# Substitutions in a minibinder against immunity protein 53

The starting design is a 66-residue minibinder that lays its fourth strand alongside a strand of its target, immunity protein 53 of a polymorphic toxin system. All structures and binding effects here are computed, not measured.

Target: MLTNKPLRGYWCECWTEDLSDGMQWPALRASFDAYSAPQADRWVAVTLRTISPALDPDASDQAWAWLYQGRITTRQALMRAEPCAVTVAQDQTRITWTIRPVLFLPLAHRQGPELPPCTQEFKPGTPHASD

Starting design: DLEARAFVKDKNGKETEAPVIISDIKDFGFLIRVFVDTKDITEVIVKIYDKDGKLLDPDYRTYKIN

Co-folded model of the target and the binder:
């Protein structure tokens, strides 16, 4: 969905936090560019259903509460350009999906950087000044 | 290691800095996601900096929102 003009949409993330070892930082597990509110809440629903067989009963109830009711509220908030979060907790693990309104802005292709090494000034093994 | 900053202007002319995520679309350019808290945005200005903090795009990227 890349375009030359700004587009309204949503940035979606899935985070996990495992507190069992005490000091573990939240980990980003997945992200998704959504170009409509239905696309965003569907991404959360699909990922939630994917993990649902591994959920204990309490976490499963949390997931069902969102799938049956919370999803509608989430869709409505997204249509109002409001950020949303969905959280499921199991024992020492917390899984959070966030959906945040964004503007997608494609930048014009820059002439400044060298073209990828078809001109071959580049040494093999040193891709893009990452060091 | 590029950094980007974005500034949004609302219909009342109020300008505020907004959070941003930039992705390098290899060989095609960049996709910038500017986080917004309202539908009333009329303009976005984007500035991109290199790892040393130098502005890479002296013309500033300005986007009108319809």
């Amino acid at each position: 969905m890349l375009t030359n003009k700004p587009l309204r949409g949503y940035w979606c993330e899935c985070w996990t936090e495992d507190l069992s070892d005490g000091m573990q930082w939240p980990a980003l597990r997945a992200s998704f560019d959504a170009y409509s509110a239905p696309q965003a809440d569907r991404w959360v629903a699909v990922t939630l259903r994917t993990i649902s067989p591994a959920l204990d009963p309490d976490a499963s109830d949390q997931a069902w509460a969102w799938l049956y009711q919370g999803r509608i509220t989430t869709r409505q908030a997204l249509m109002r350009a409001e950020p949303c979060a969905v959280t499921v907790a199991q024992d020492q693990t917390r899984i959070t999906w966030t959906i945040r309104p964004v503007l997608f802005l494609p930048l014009a292709h820059r002439q400044g950087p060298e073209l990828p090494p078809c001109t071959q000034e580049f040494k093999p093994g040193t891709p893009h000044a990452s060091d | 290691d590029l950094e980007a900053r974005a500034f949004v202007k609302d219909k009342n002319g109020k300008e505020t800095e907004a959070p941003v995520i930039i992705s390098d679309i290899k060989d095609f350019g960049f996709l910038i996601r500017v986080f917004v808290d309202t539908k009333d945005i009329t303009e976005v200005i984007v500035k991109i900096y290199d790892k040393d903090g130098k502005l890479l795009d002296p013309d500033y990227r300005t986007y009108k929102i319809n």

Binder F30, I32, V34 and V36 form backbone hydrogen bonds with target L107, L105, L103 and P101, respectively. Binder I21, R33 and F35 gather on target W11, and binder R33 forms a salt bridge with target D33.

Below, residues belong to the binder unless marked as the target's. Each mutant is made from the current lead, initially the starting design, and replaces it only if predicted to bind better.

## Mutant 1

Problem: Is binding impaired by R61S with I65V?

Solution: No, it's predicted to be preserved. Serine in strand 6 gives up arginine's contact with target L107, while valine keeps the loop against target P6 and L103. Elsewhere, V34 loses its packing against target L105, but new contacts from F28, F30 and L31 may compensate.

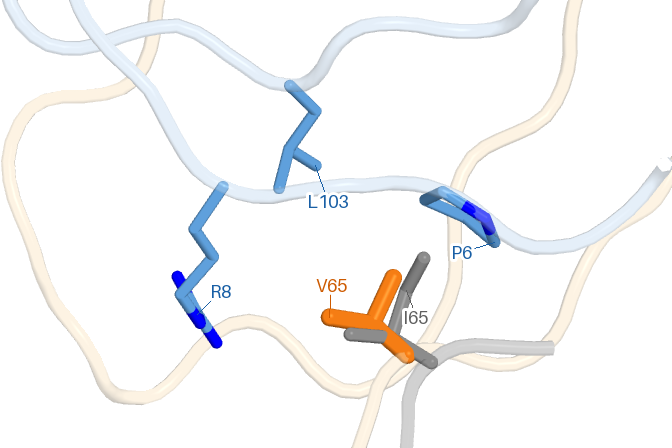
I65V beside target P6, R8 and L103, with the old side chain gray, the new one orange and target residues blue. In every panel, a dashed line is a polar contact in that particular model; the text counts only contacts that most of the models share.

## Mutant 2

Problem: If the D27S/F35Y mutant were made, would it lose grip on the target?

Solution: Yes, its grip is expected to loosen. Loop position 27 makes no lasting contact either way. In strand 4, tyrosine meets target W11, R100 and V102, as phenylalanine does. Its hydroxyl may be costly to bury, but neither substitution is tested alone.

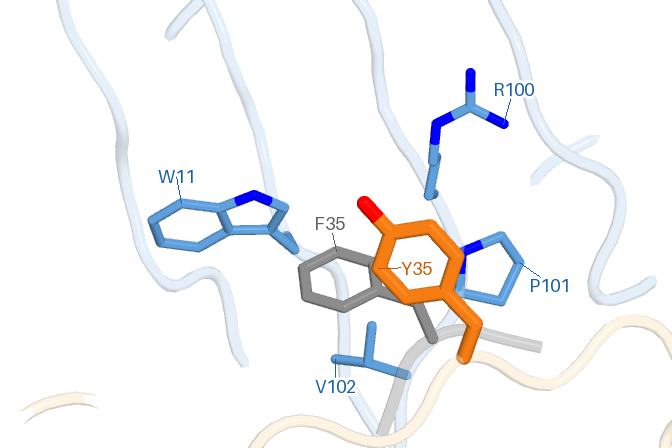
F35Y among target W11, R100, P101 and V102.

## Mutant 3

Problem: Assuming F30L/R61W were built, would it beat the current lead at binding?

Solution: Probably not; they're predicted to be even. L30 keeps the backbone bond to target L107 and adds packing there, while tryptophan takes over arginine's contact with the same leucine. Both seem to offer acceptable nonpolar surface.

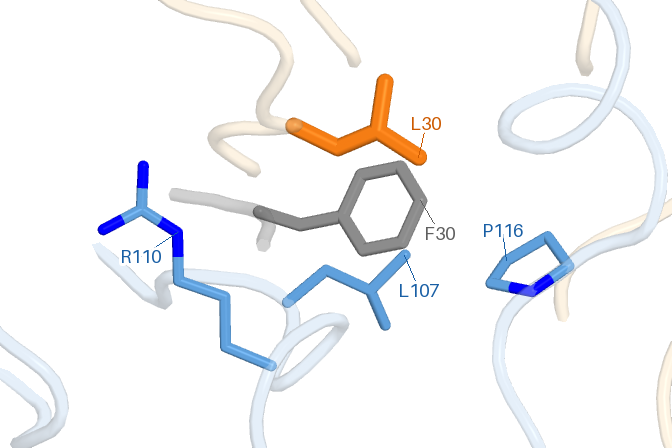
F30L near target L107, R110 and P116.

## Mutant 4

Problem: How's binding affected by L31Y with V36F?

Solution: Negatively, by prediction. Y31 in strand 4 stays against target F104 and adds a hydrogen bond to target Y35. F36 keeps valine's packing partners but loses the backbone bond to target P101. The bulky ring may pry open this end of the pairing, though either substitution could be responsible.

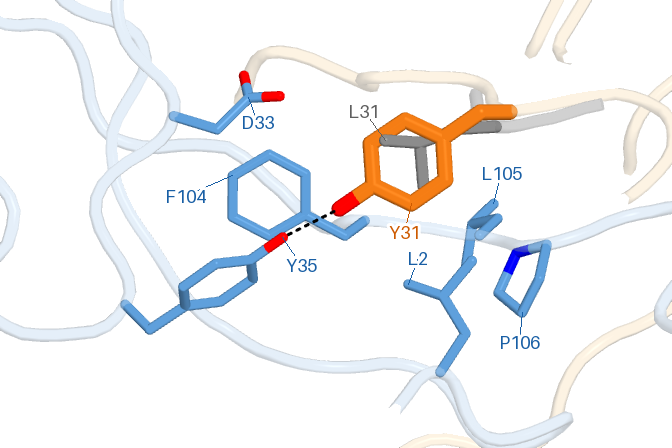
L31Y near target Y35, F104 and P106, with the old binder overlaid on the new pose.

## Mutant 5

Problem: Is binding impaired by K39L?

Solution: No, modelled binding is preserved. Leucine drops lysine's hydrogen bond to the backbone of target M79, but this loop residue still bonds through its backbone to target R8 and rests against target R80 and A81. The charged tip appears dispensable.

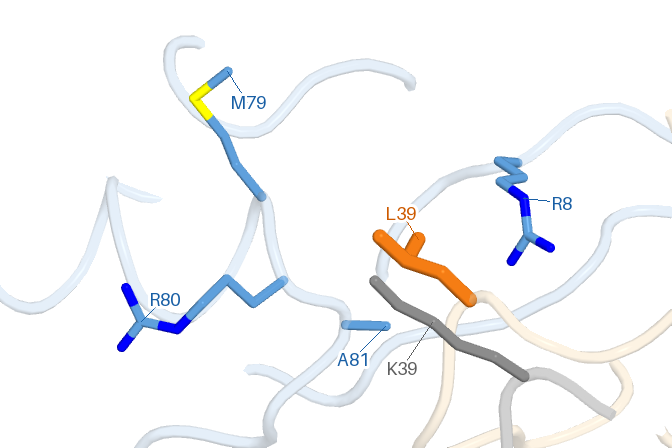
K39L beside target R8, M79, R80 and A81.

## Mutant 6

Problem: If I32Q/F35Y were made, would it lose grip?

Solution: Yes, its predicted grip loosens drastically, and no reliable bound arrangement emerges. In the current lead, I32 sits mid-strand against target L107, and F35 against target W11. Polar glutamine plausibly suits the leucine-rich surface poorly, but F35Y may share the blame.

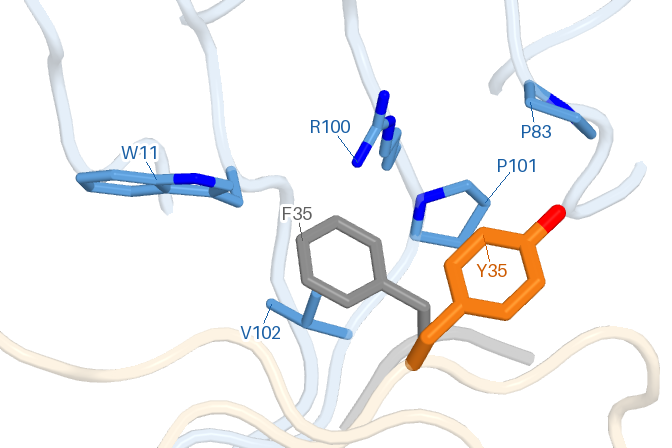
F35Y with target W11, P83, R100, P101 and V102.

## Mutant 7

Problem: Would a D37N mutant outdo the current lead?

Solution: Probably not; computed binding is about level. Aspartate and asparagine both only graze target A81, suggesting that this loop charge matters little. K39 loses its packing against that alanine at no evident cost.

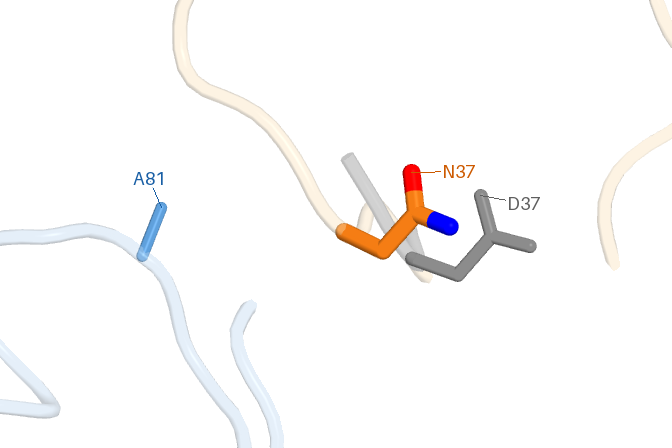
D37N near target A81.

## Mutant 8

Problem: How's binding affected by I21G with R61M?

Solution: Negatively, the model predicts. Glycine removes the strand 3 side chain that touches target W11, methionine keeps position 61 against target L107, and the binder shifts. Lost nonpolar contact and a floppier strand make I21G the likelier cause, though it isn't isolated.

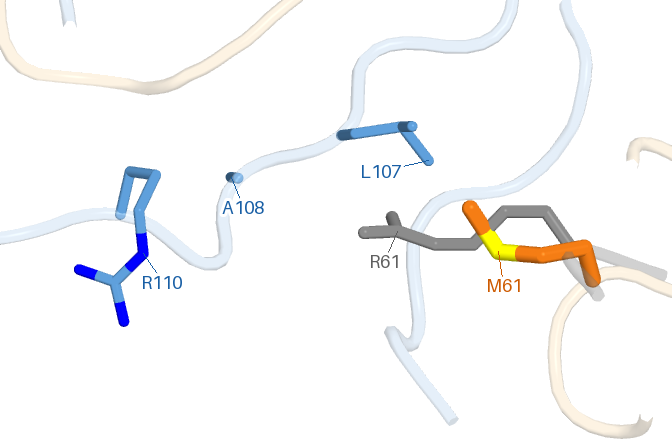
R61M beside target L107, A108 and R110.

## Mutant 9

Problem: Is binding impaired by F35W?

Solution: Yes, it's predicted to be severely impaired. Phenylalanine touches target W11, R100 and V102; tryptophan retains only the arginine contact, and the binder moves. Together with the tyrosine mutants, this suggests a site that fits a plain phenyl ring with little room to spare.

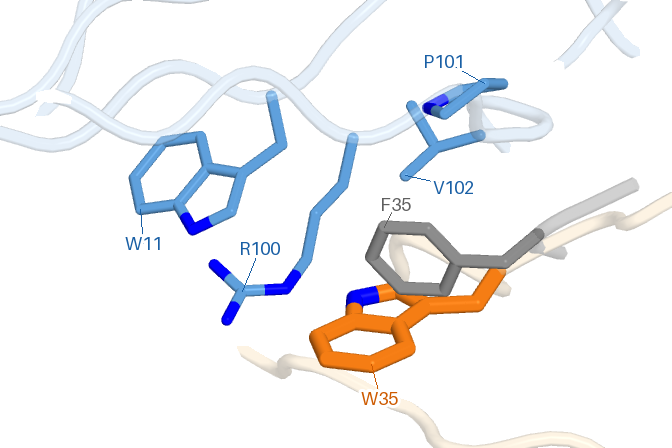
F35W with target W11, R100, P101 and V102.

## Mutant 10

Problem: If D57P were made, would the binder lose grip?

Solution: No, its grip is predicted to tighten, and this mutant becomes the current lead. Neither residue at this loop position holds a target contact, although D24 gains a salt bridge with target R110. Proline restricts the backbone and may steady the loop, but the effect appears indirect.

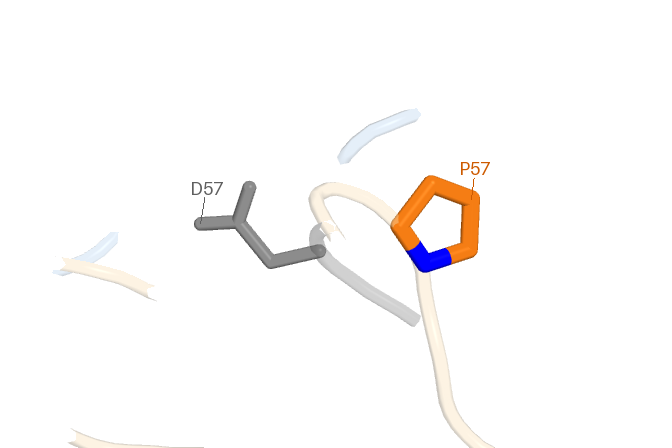
D57P, with no target residue close enough to draw.

## Mutant 11

Problem: Assuming K39L/Y63F were built, would it beat the current lead?

Solution: Probably not; they're expected to be even, although the binder shifts. L39 keeps the contacts with target R8, R80 and A81. In strand 6, F63 lies against target P6, L105 and P106, as tyrosine does. Nonpolar surface seems sufficient at both positions.

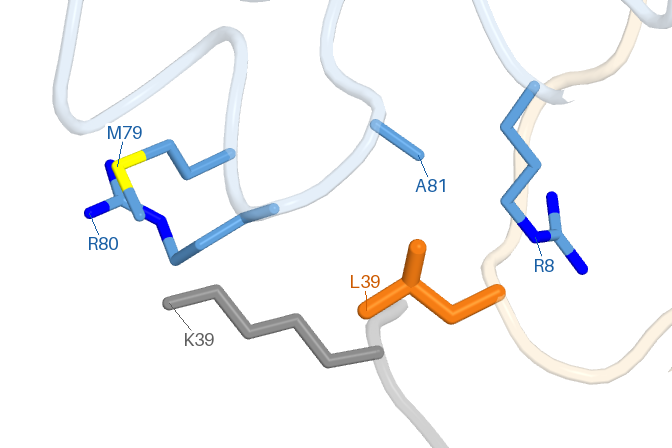
K39L near target R8, M79, R80 and A81.

## Mutant 12

Problem: How's binding affected by I65L?

Solution: It isn't, really, in the prediction. Both isomers cover target P6 and L103. Valine does so too in mutant 1, so this nonpolar patch appears to accept several aliphatic shapes.

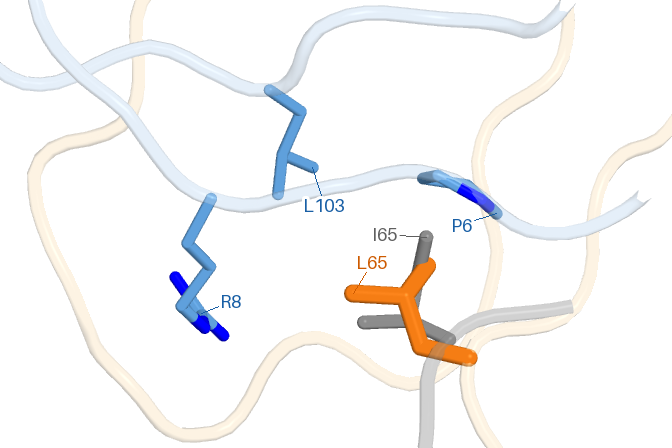
I65L beside target P6, R8 and L103, with the old binder overlaid on the new pose.

## Mutant 13

Problem: Is binding impaired by V36I with N66Q?

Solution: Not at all; predicted binding is enhanced, and both substitutions join D57P in the current lead. I36 keeps the backbone bond to target P101 and the packing against target P101, V102 and L103. Terminal position 66 has no lasting contact either way. Y63 regains a hydrogen bond to the backbone of target P106, while F30 loses one to target A108. Isoleucine's extra carbon may fill space without disturbing the pairing, but neither substitution can take sole credit.

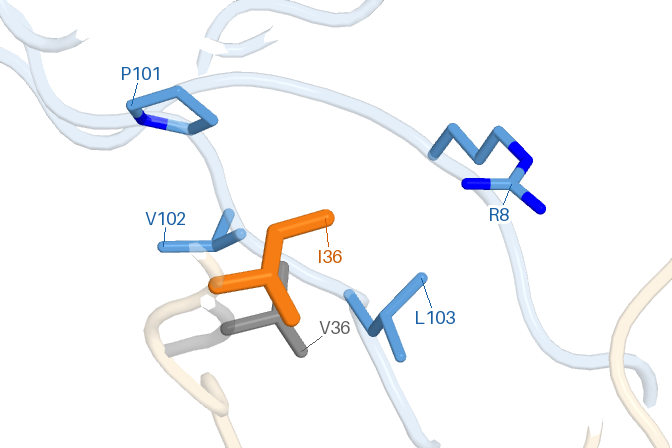
V36I among target R8, P101, V102 and L103.

## Mutant 14

Problem: If I32V/L56Y were made, would it lose grip?

Solution: Yes, its modelled grip loosens. V32 keeps the backbone bond to target L105, but its packing moves from that residue to target L107, and the binder shifts. In the loop, Y56 just brushes target H109, whereas leucine has no regular partner. This pair alone cannot separate the effects.

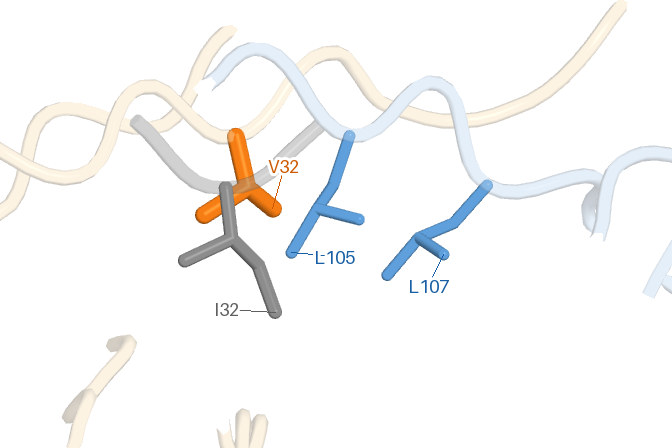
I32V beside target L105 and L107.

## Mutant 15

Problem: Would I32V alone beat the current lead?

Solution: Probably not; it's predicted to fall short, so the previous loss need not involve L56Y. Again, positions 32 and 34 both stop packing against target L105, and Y63 loses its bond to target P106. Valine, one carbon smaller, seems to fill this hydrophobic seam less well.

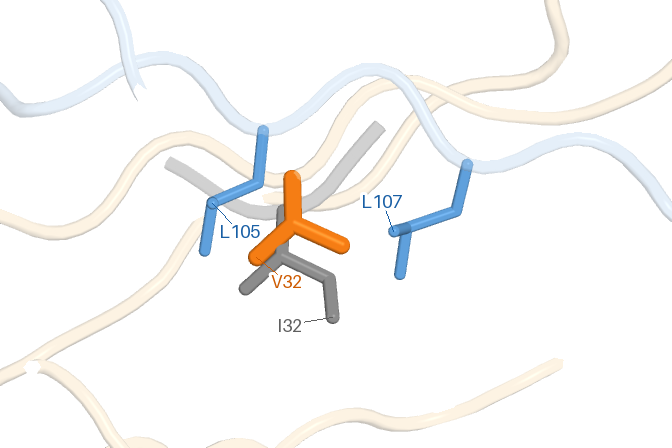
I32V with target L105 and L107.

## Mutant 16

Problem: How's binding affected by P58E?

Solution: Negatively, as computed. Neither residue engages the target, so direct contacts don't explain the result. I32 does lose its packing against target L105, perhaps because removing proline loosens a loop that supports the binding face.

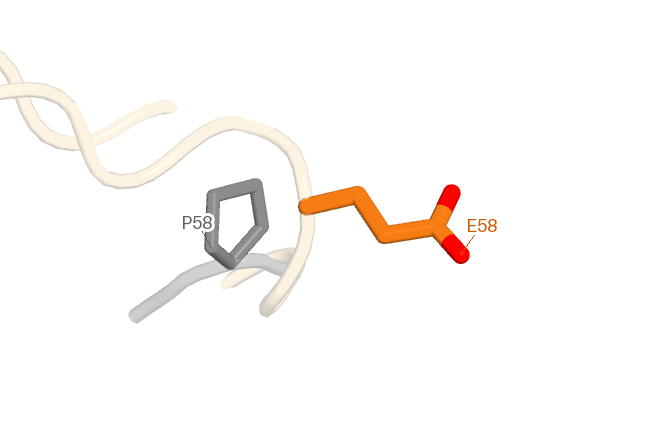
P58E, with no target residue near enough to show.

## Mutant 17

Problem: Is binding impaired by R61Q?

Solution: Yes, it's expected to be impaired. Arginine lies against target L107, which glutamine scarcely reaches. The binder shifts, I32 stops packing against target L105, and Y63 loses its bond to target P106. Serine is tolerated in mutant 1, in a different background, so these wider changes may matter more than the local loss.

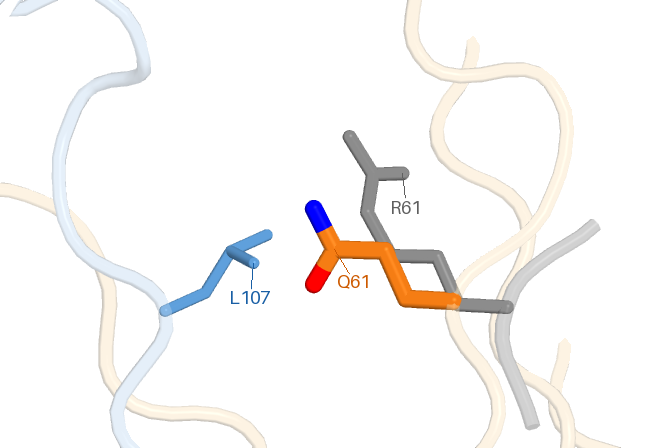
R61Q beside target L107.

## Mutant 18

Problem: If Y63F were made, would the binder lose grip?

Solution: No, its predicted grip stays about the same. Removing the hydroxyl removes the hydrogen bond to the backbone of target P106, but the ring still covers target P6 and L105. That packing, perhaps helped by new contacts from F28 and L31, appears sufficient.

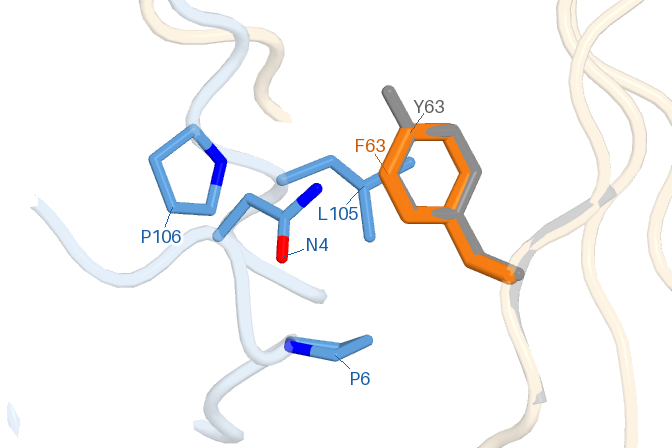
Y63F near target N4, P6, L105 and P106, with the old binder overlaid on the new pose.

## The final design and what the target wants

The best design by predicted binding is mutant 13, which improves on the start and carries V36I, D57P and N66Q.

Final design: DLEARAFVKDKNGKETEAPVIISDIKDFGFLIRVFIDTKDITEVIVKIYDKDGKLLPPDYRTYKIQ

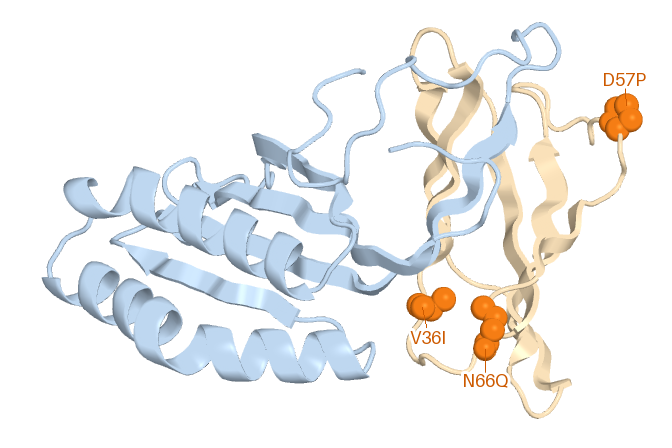
The final complex, with the target pale blue, the binder pale orange and side chains that differ from the start as orange spheres.

The predictions favor a binder strand paired with target residues 101–107 through the backbones of positions 30, 32, 34 and 36, with closely fitted nonpolar side chains. Isoleucine is preferred at 32, against target L105, and the best design also has it at 36. Around target W11, they favor phenylalanine at 35 and probably a hydrophobic side chain at 21. Binder R33 keeps its salt bridge there but is never varied.

Positions 39, 63 and 65 are more forgiving, accepting lysine or leucine, tyrosine or phenylalanine, and several aliphatic residues, respectively. Away from the interface, prolines are favored at 57 and 58.

The predictions argue against tryptophan at 35, valine at 32, glutamate at 58 and glutamine in place of R61. Glycine at 21, glutamine at 32, tyrosine at 35 and phenylalanine at 36 also look best avoided, though that evidence comes only from paired substitutions.